The binder covered a surface of a putative transcriptional regulator from an unclassified Clostridium, formed by helices on one side and by strands and a loop on the other. Nonpolar side chains lay there among lysines and polar amides.

Target sequence: MILREEFTCPLELAHDMIKGKWKPIILWRLRLGRTSLAKLEKDIKGITQKMLIQHINELMEYGLVDKVKYEGYPLKVEYFLTPEKGTKMIECLEILQEIGMSYMVEKGQKESIREMWFKL

Starting binder, a 72-residue minibinder: MSDEENTAISSATIEEFRAIVAEMEAAGEGEEEIDEVRDAILYVMSLQQQGKYEEARRTALGRLAYVRKKRQ

The binder's second helix made most of the initial contacts, running past target Leu37, Ala38, Ile53 and Asn57. All structures and binding outcomes here were computed, not measured. Each mutant was built on and compared with the reference, the best design up to that point.

## Mutant 1: R38Y

With R38Y in place, the binder was predicted to bind far worse. Binder Arg38, in helix 2, had sat near the like charge of target Lys42. With tyrosine, the complex could not be modelled reliably, so there were no new contacts to interpret. The bulky ring may have been hard to accommodate.

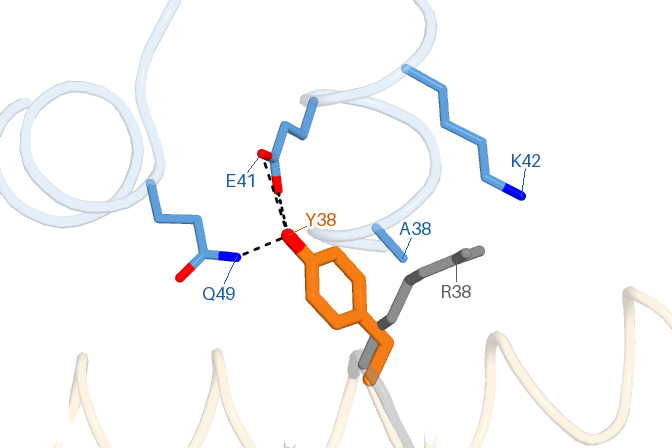
R38Y near target Ala38, Glu41, Lys42 and Gln49, with the old side chain gray, the new one orange and target residues blue. Only one of the repeated predictions is pictured each time, with dashes for its possible hydrogen bonds; a bond that most other predictions lack is treated as absent in the text.

## Mutant 2: F17L

For F17L, binding was expected to be stronger than the reference's, and this mutant became the new reference. Neither phenylalanine nor leucine at this helix 1 position touched the target consistently, and binder Ser46 lost its backbone hydrogen bond to target Asn57. The contacts did not explain the gain, though altered packing within the binder might.

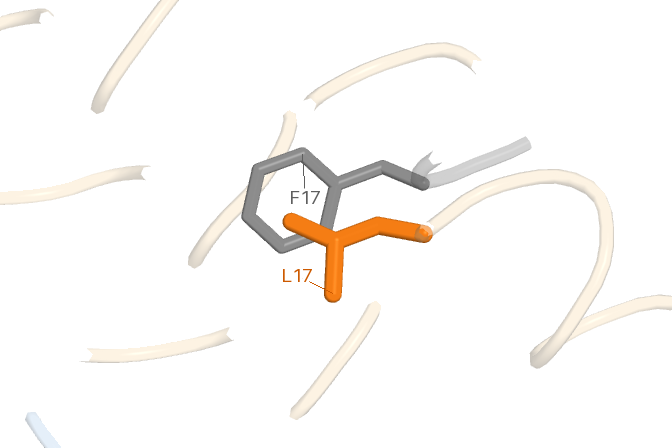
F17L, with no target residue near enough to be drawn.

## Mutant 3: L42I

Modelling suggested that L42I left affinity far lower than before. Binder Leu42, in helix 2, had rested against target Leu37, Ala38 and Gln49. Isoleucine kept these partners and added Ile53, but binder Ser46 lost its remaining hydrogen bond to target Asn57. Isoleucine branches next to the backbone, a shape that may have seated the helix less well.

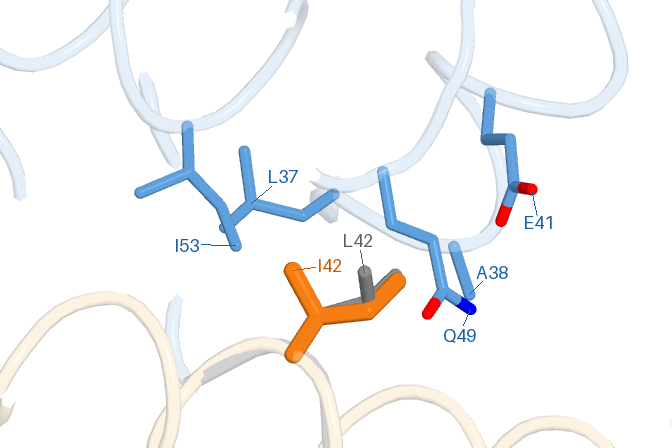
L42I among target Leu37, Ala38, Glu41, Gln49 and Ile53.

## Mutant 4: E36N

Against the reference, E36N ranked about equally for predicted binding and was not kept. Binder Glu36, in helix 2, had leaned on target Pro74, whereas asparagine found no lasting partner. Elsewhere, binder Arg63 settled against that proline and binder Glu55 formed a salt bridge with target Lys69, possibly offsetting the loss.

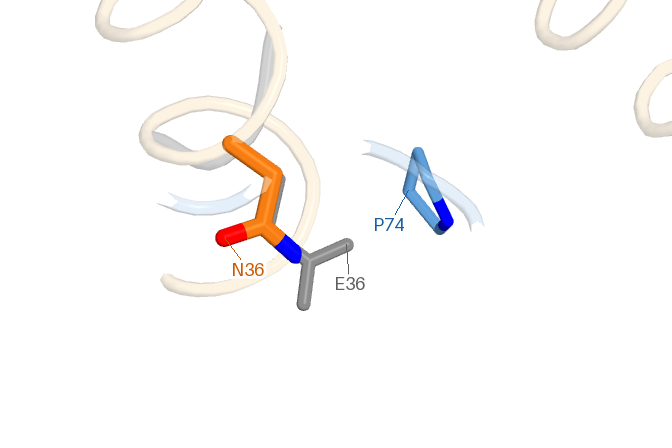
E36N beside target Pro74.

## Mutant 5: Q49D

The calculations for Q49D pointed to better binding, and it joined F17L in the reference. Binder Gln49, late in helix 2, had touched target Ile53 and Gln54 and hydrogen-bonded to the latter's backbone. Aspartate stayed against Ile53 but bonded to target Asn57 instead, and binder Ser46 regained its backbone bond to the same asparagine. A short carboxylate is a good acceptor for an amide's hydrogens, and it probably helped anchor this end of the helix.

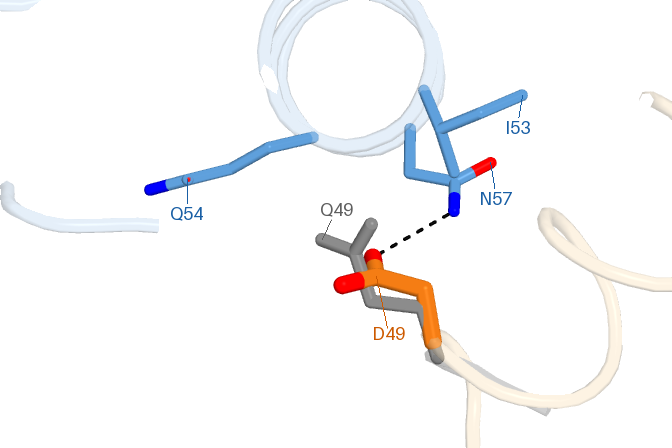
Q49D with target Ile53, Gln54 and Asn57.

## Mutant 6: Y66W

With Y66W, the binder was predicted to bind about as well as the reference, which stayed unchanged. Tyrosine and tryptophan at this helix 3 position both lay against Tyr73 and Pro74 in the target's loop. Either ring apparently covered that patch adequately.

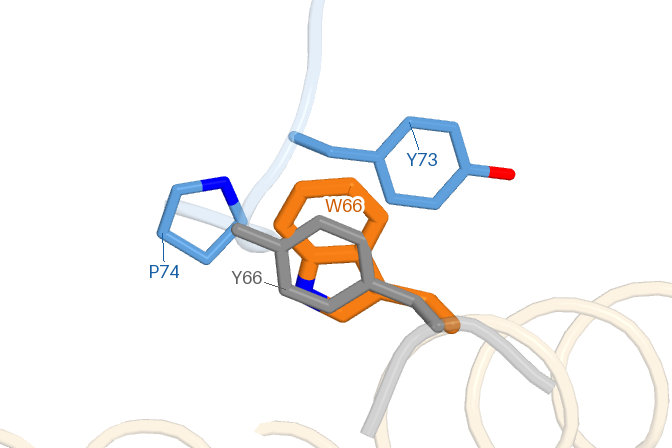
Y66W against target Tyr73 and Pro74.

## Mutant 7: R63H

Binding of R63H was expected to exceed the reference's, and it was carried forward with F17L and Q49D. Binder Arg63, in helix 3, had only grazed target Pro74 and Leu75, while histidine nestled against both. Binder Tyr43 also gained contact with target Lys69, and binder Met45 with target Ile53. A compact ring likely suited this nonpolar loop better than a long, flexible, charged chain.

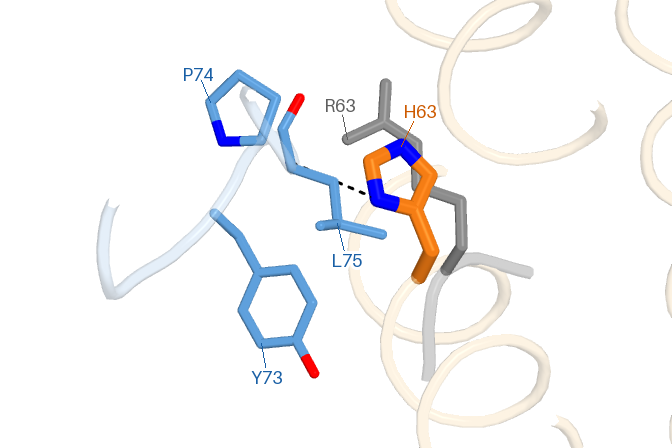
R63H next to target Tyr73, Pro74 and Leu75.

## Mutant 8: L42F

The model suggested that L42F lowered affinity. Phenylalanine kept leucine's contacts with target Leu37, Ala38, Gln49 and Ile53 and reached Glu41 and Leu52 as well. Binder Arg38 newly engaged target Ala38 and formed a salt bridge with Glu41. However, binder Tyr43 lost its packing against target Lys67, Ser46 its backbone bond to target Asn57, and Gln50 its packing against that asparagine. The larger ring may have shifted the helix, trading local contacts for more useful ones farther along.

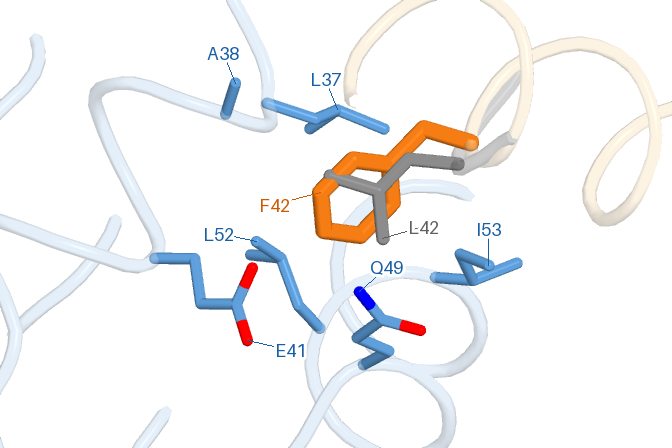
L42F among target Leu37, Ala38, Glu41, Gln49, Leu52 and Ile53.

## Mutant 9: E55L

E55L ranked level with the reference for computed binding and was set aside. Neither glutamate nor leucine at this helix 3 position held a persistent contact with the target, which was probably why removing the charge mattered little.

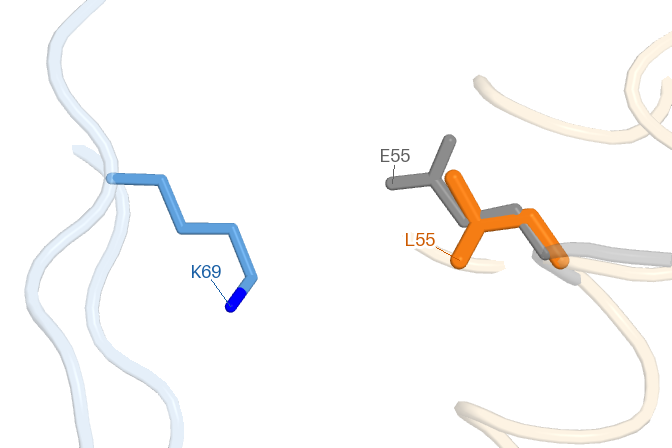
E55L near target Lys69.

## Mutant 10: L42A

Predictions for L42A indicated poorer binding. Of leucine's four target partners, alanine retained only Leu37. Binder Asp49 also came away from target Ile53, although binder Gln50 gained a hydrogen bond to target Asn57. A methyl group was presumably too small to fill the space leucine had occupied.

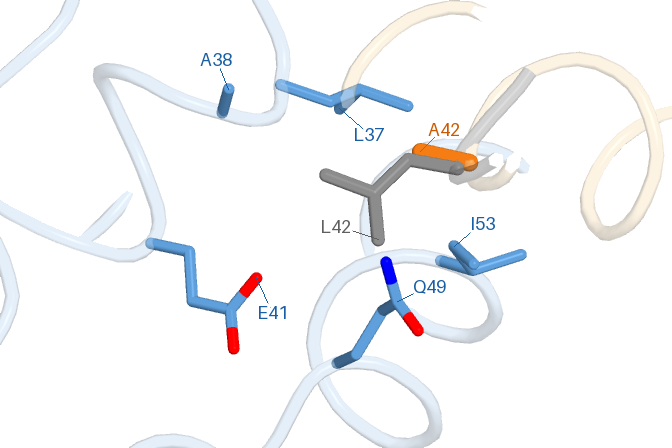
L42A with target Leu37, Ala38, Glu41, Gln49 and Ile53.

## Mutant 11: M45Q

With M45Q in place, predicted binding stayed about the same, and the reference stood. Binder Met45, in helix 2, had rested on target Ile53, and glutamine did likewise. The two are similar in length, so reach may have mattered more here than a nonpolar tip.

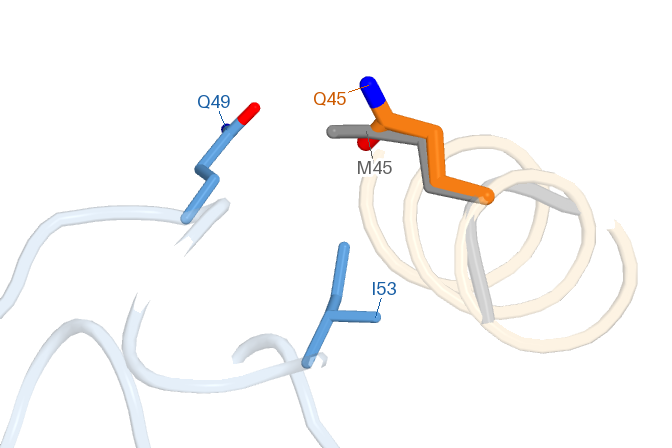
M45Q beside target Gln49 and Ile53.

## Mutant 12: E31R

For E31R, expected binding was on par with the reference's, and the substitution was not adopted. Binder Glu31, early in helix 2, had formed a salt bridge with target Lys42, and arginine put a like charge there instead. Meanwhile, binder Arg38 gained a salt bridge with target Glu41. That may have compensated, or the original pair may have contributed little.

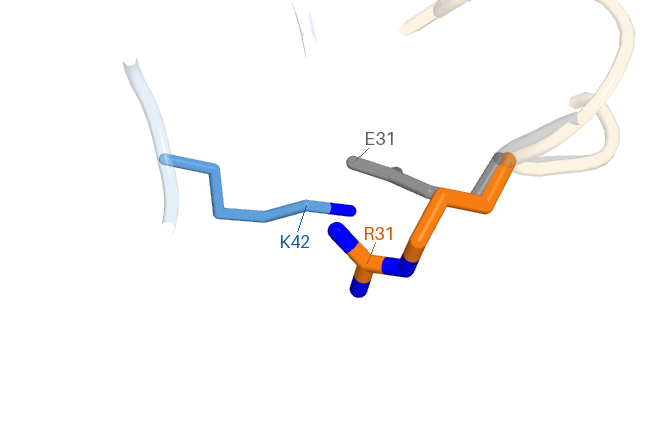
E31R near target Lys42.

## Mutant 13: R18Y

Modelling left affinity roughly where it was for R18Y, so the reference was retained. Binder Arg18, in helix 1, had hydrogen-bonded to target Gln49, and tyrosine preserved that link, while binder Glu31 gained packing against target Lys42. A hydrogen-bonding group seemed to suffice at position 18, with or without a charge.

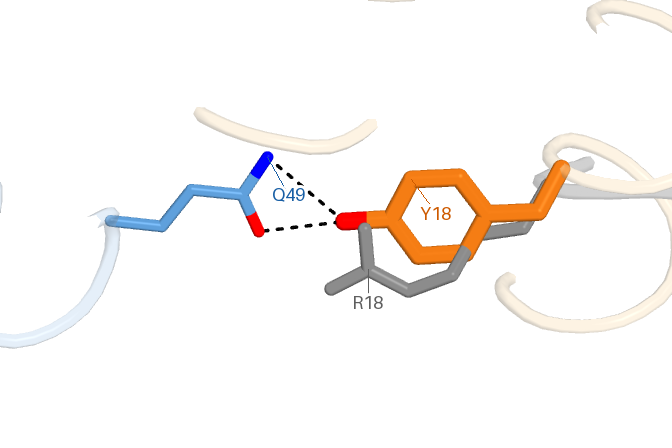
R18Y with target Gln49.

## Mutant 14: D35E

D35E ranked alongside the reference for predicted binding and was not taken forward. Binder Asp35, in helix 2, had touched target Ala38 and formed a salt bridge with Lys42. The longer glutamate gave up both and lay against target Lys39, while binder Arg38 was no longer close to Lys42. Relief of that repulsion may have balanced the losses.

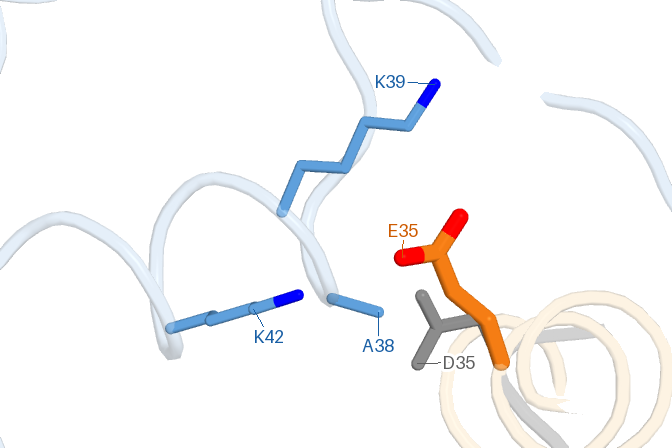
D35E near target Ala38, Lys39 and Lys42.

## Mutant 15: R38L

The calculations for R38L suggested essentially unchanged binding, and the reference kept its arginine. Leucine removed the positive charge near target Lys42 but only brushed target Ala38 and Gln49. Arginine thus appeared dispensable, implying that the trouble with R38Y came from the tyrosine itself.

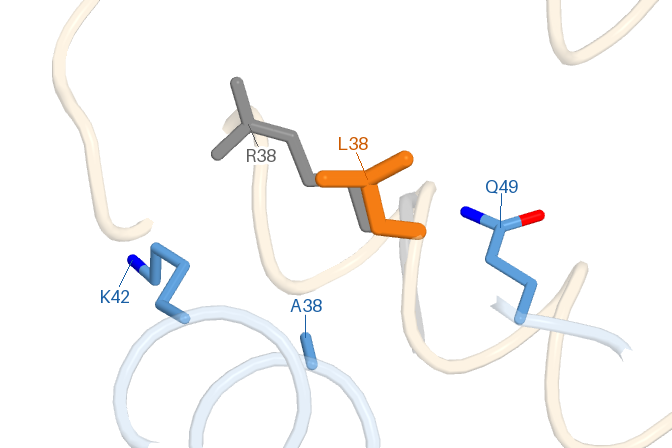
R38L near target Ala38, Lys42 and Gln49.

## Mutant 16: L42V

With L42V, the binder was predicted to bind far worse. Valine touched target Leu37 and Ile53 but lost leucine's contacts with Ala38 and Gln49, and binder Asp35 also parted from target Ala38. Valine and isoleucine both fell further than the smaller alanine, suggesting that branching beside the backbone, which helices tolerate poorly, cost more than lost bulk alone.

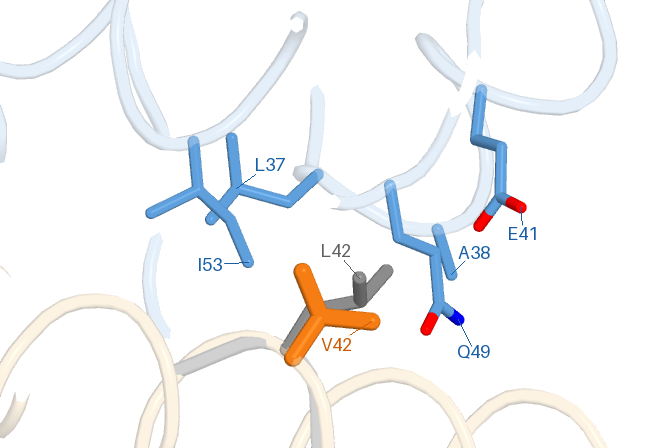
L42V among target Leu37, Ala38, Glu41, Gln49 and Ile53.

## The resulting design

The best design was F17L+Q49D+R63H. Its predicted binding was far better than the starting binder's, and its interface was modelled with confidence.

Final sequence: MSDEENTAISSATIEELRAIVAEMEAAGEGEEEIDEVRDAILYVMSLQDQGKYEEARRTALGHLAYVRKKRQ

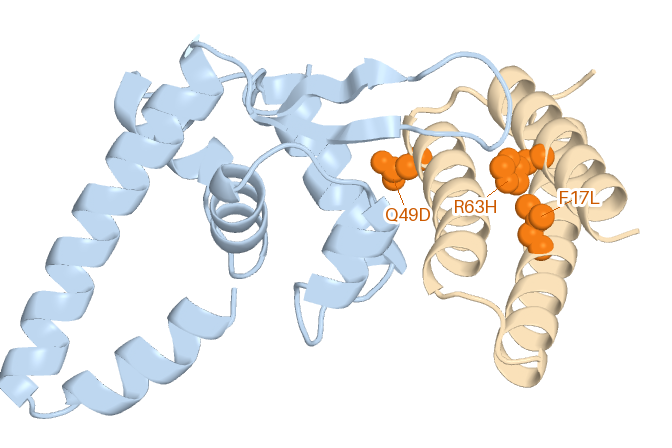
The whole final complex, with the target pale blue, the binder pale orange and the side chains that differ from the start as orange spheres.

## What the target wants

The predictions favored leucine at binder position 42, against target Leu37, Ala38, Gln49 and Ile53. They also favored a short acceptor, aspartate, at 49 to bond with target Asn57, and a compact ring, histidine, at 63 against target Pro74 and Leu75. Leucine was preferred to phenylalanine at 17, for reasons the contacts did not reveal.

Binder Asp39 bonded to target Ser36 and the backbone of Leu37 and Ala38. Binder Tyr43 bonded to target Lys67 and lay across it, Lys69, Leu75 and Val77, while binder Ser46 and Gln50 met target Asn57. These four looked central but were never substituted, so their requirements remained untested.

Binder positions 18, 31, 35, 36, 45, 55 and 66 each tolerated the one alternative tried, and 38 accepted leucine. The predictions argued against tyrosine at 38 and against smaller, aromatic or, especially, beta-branched residues at 42, even when the replacement touched more of the target.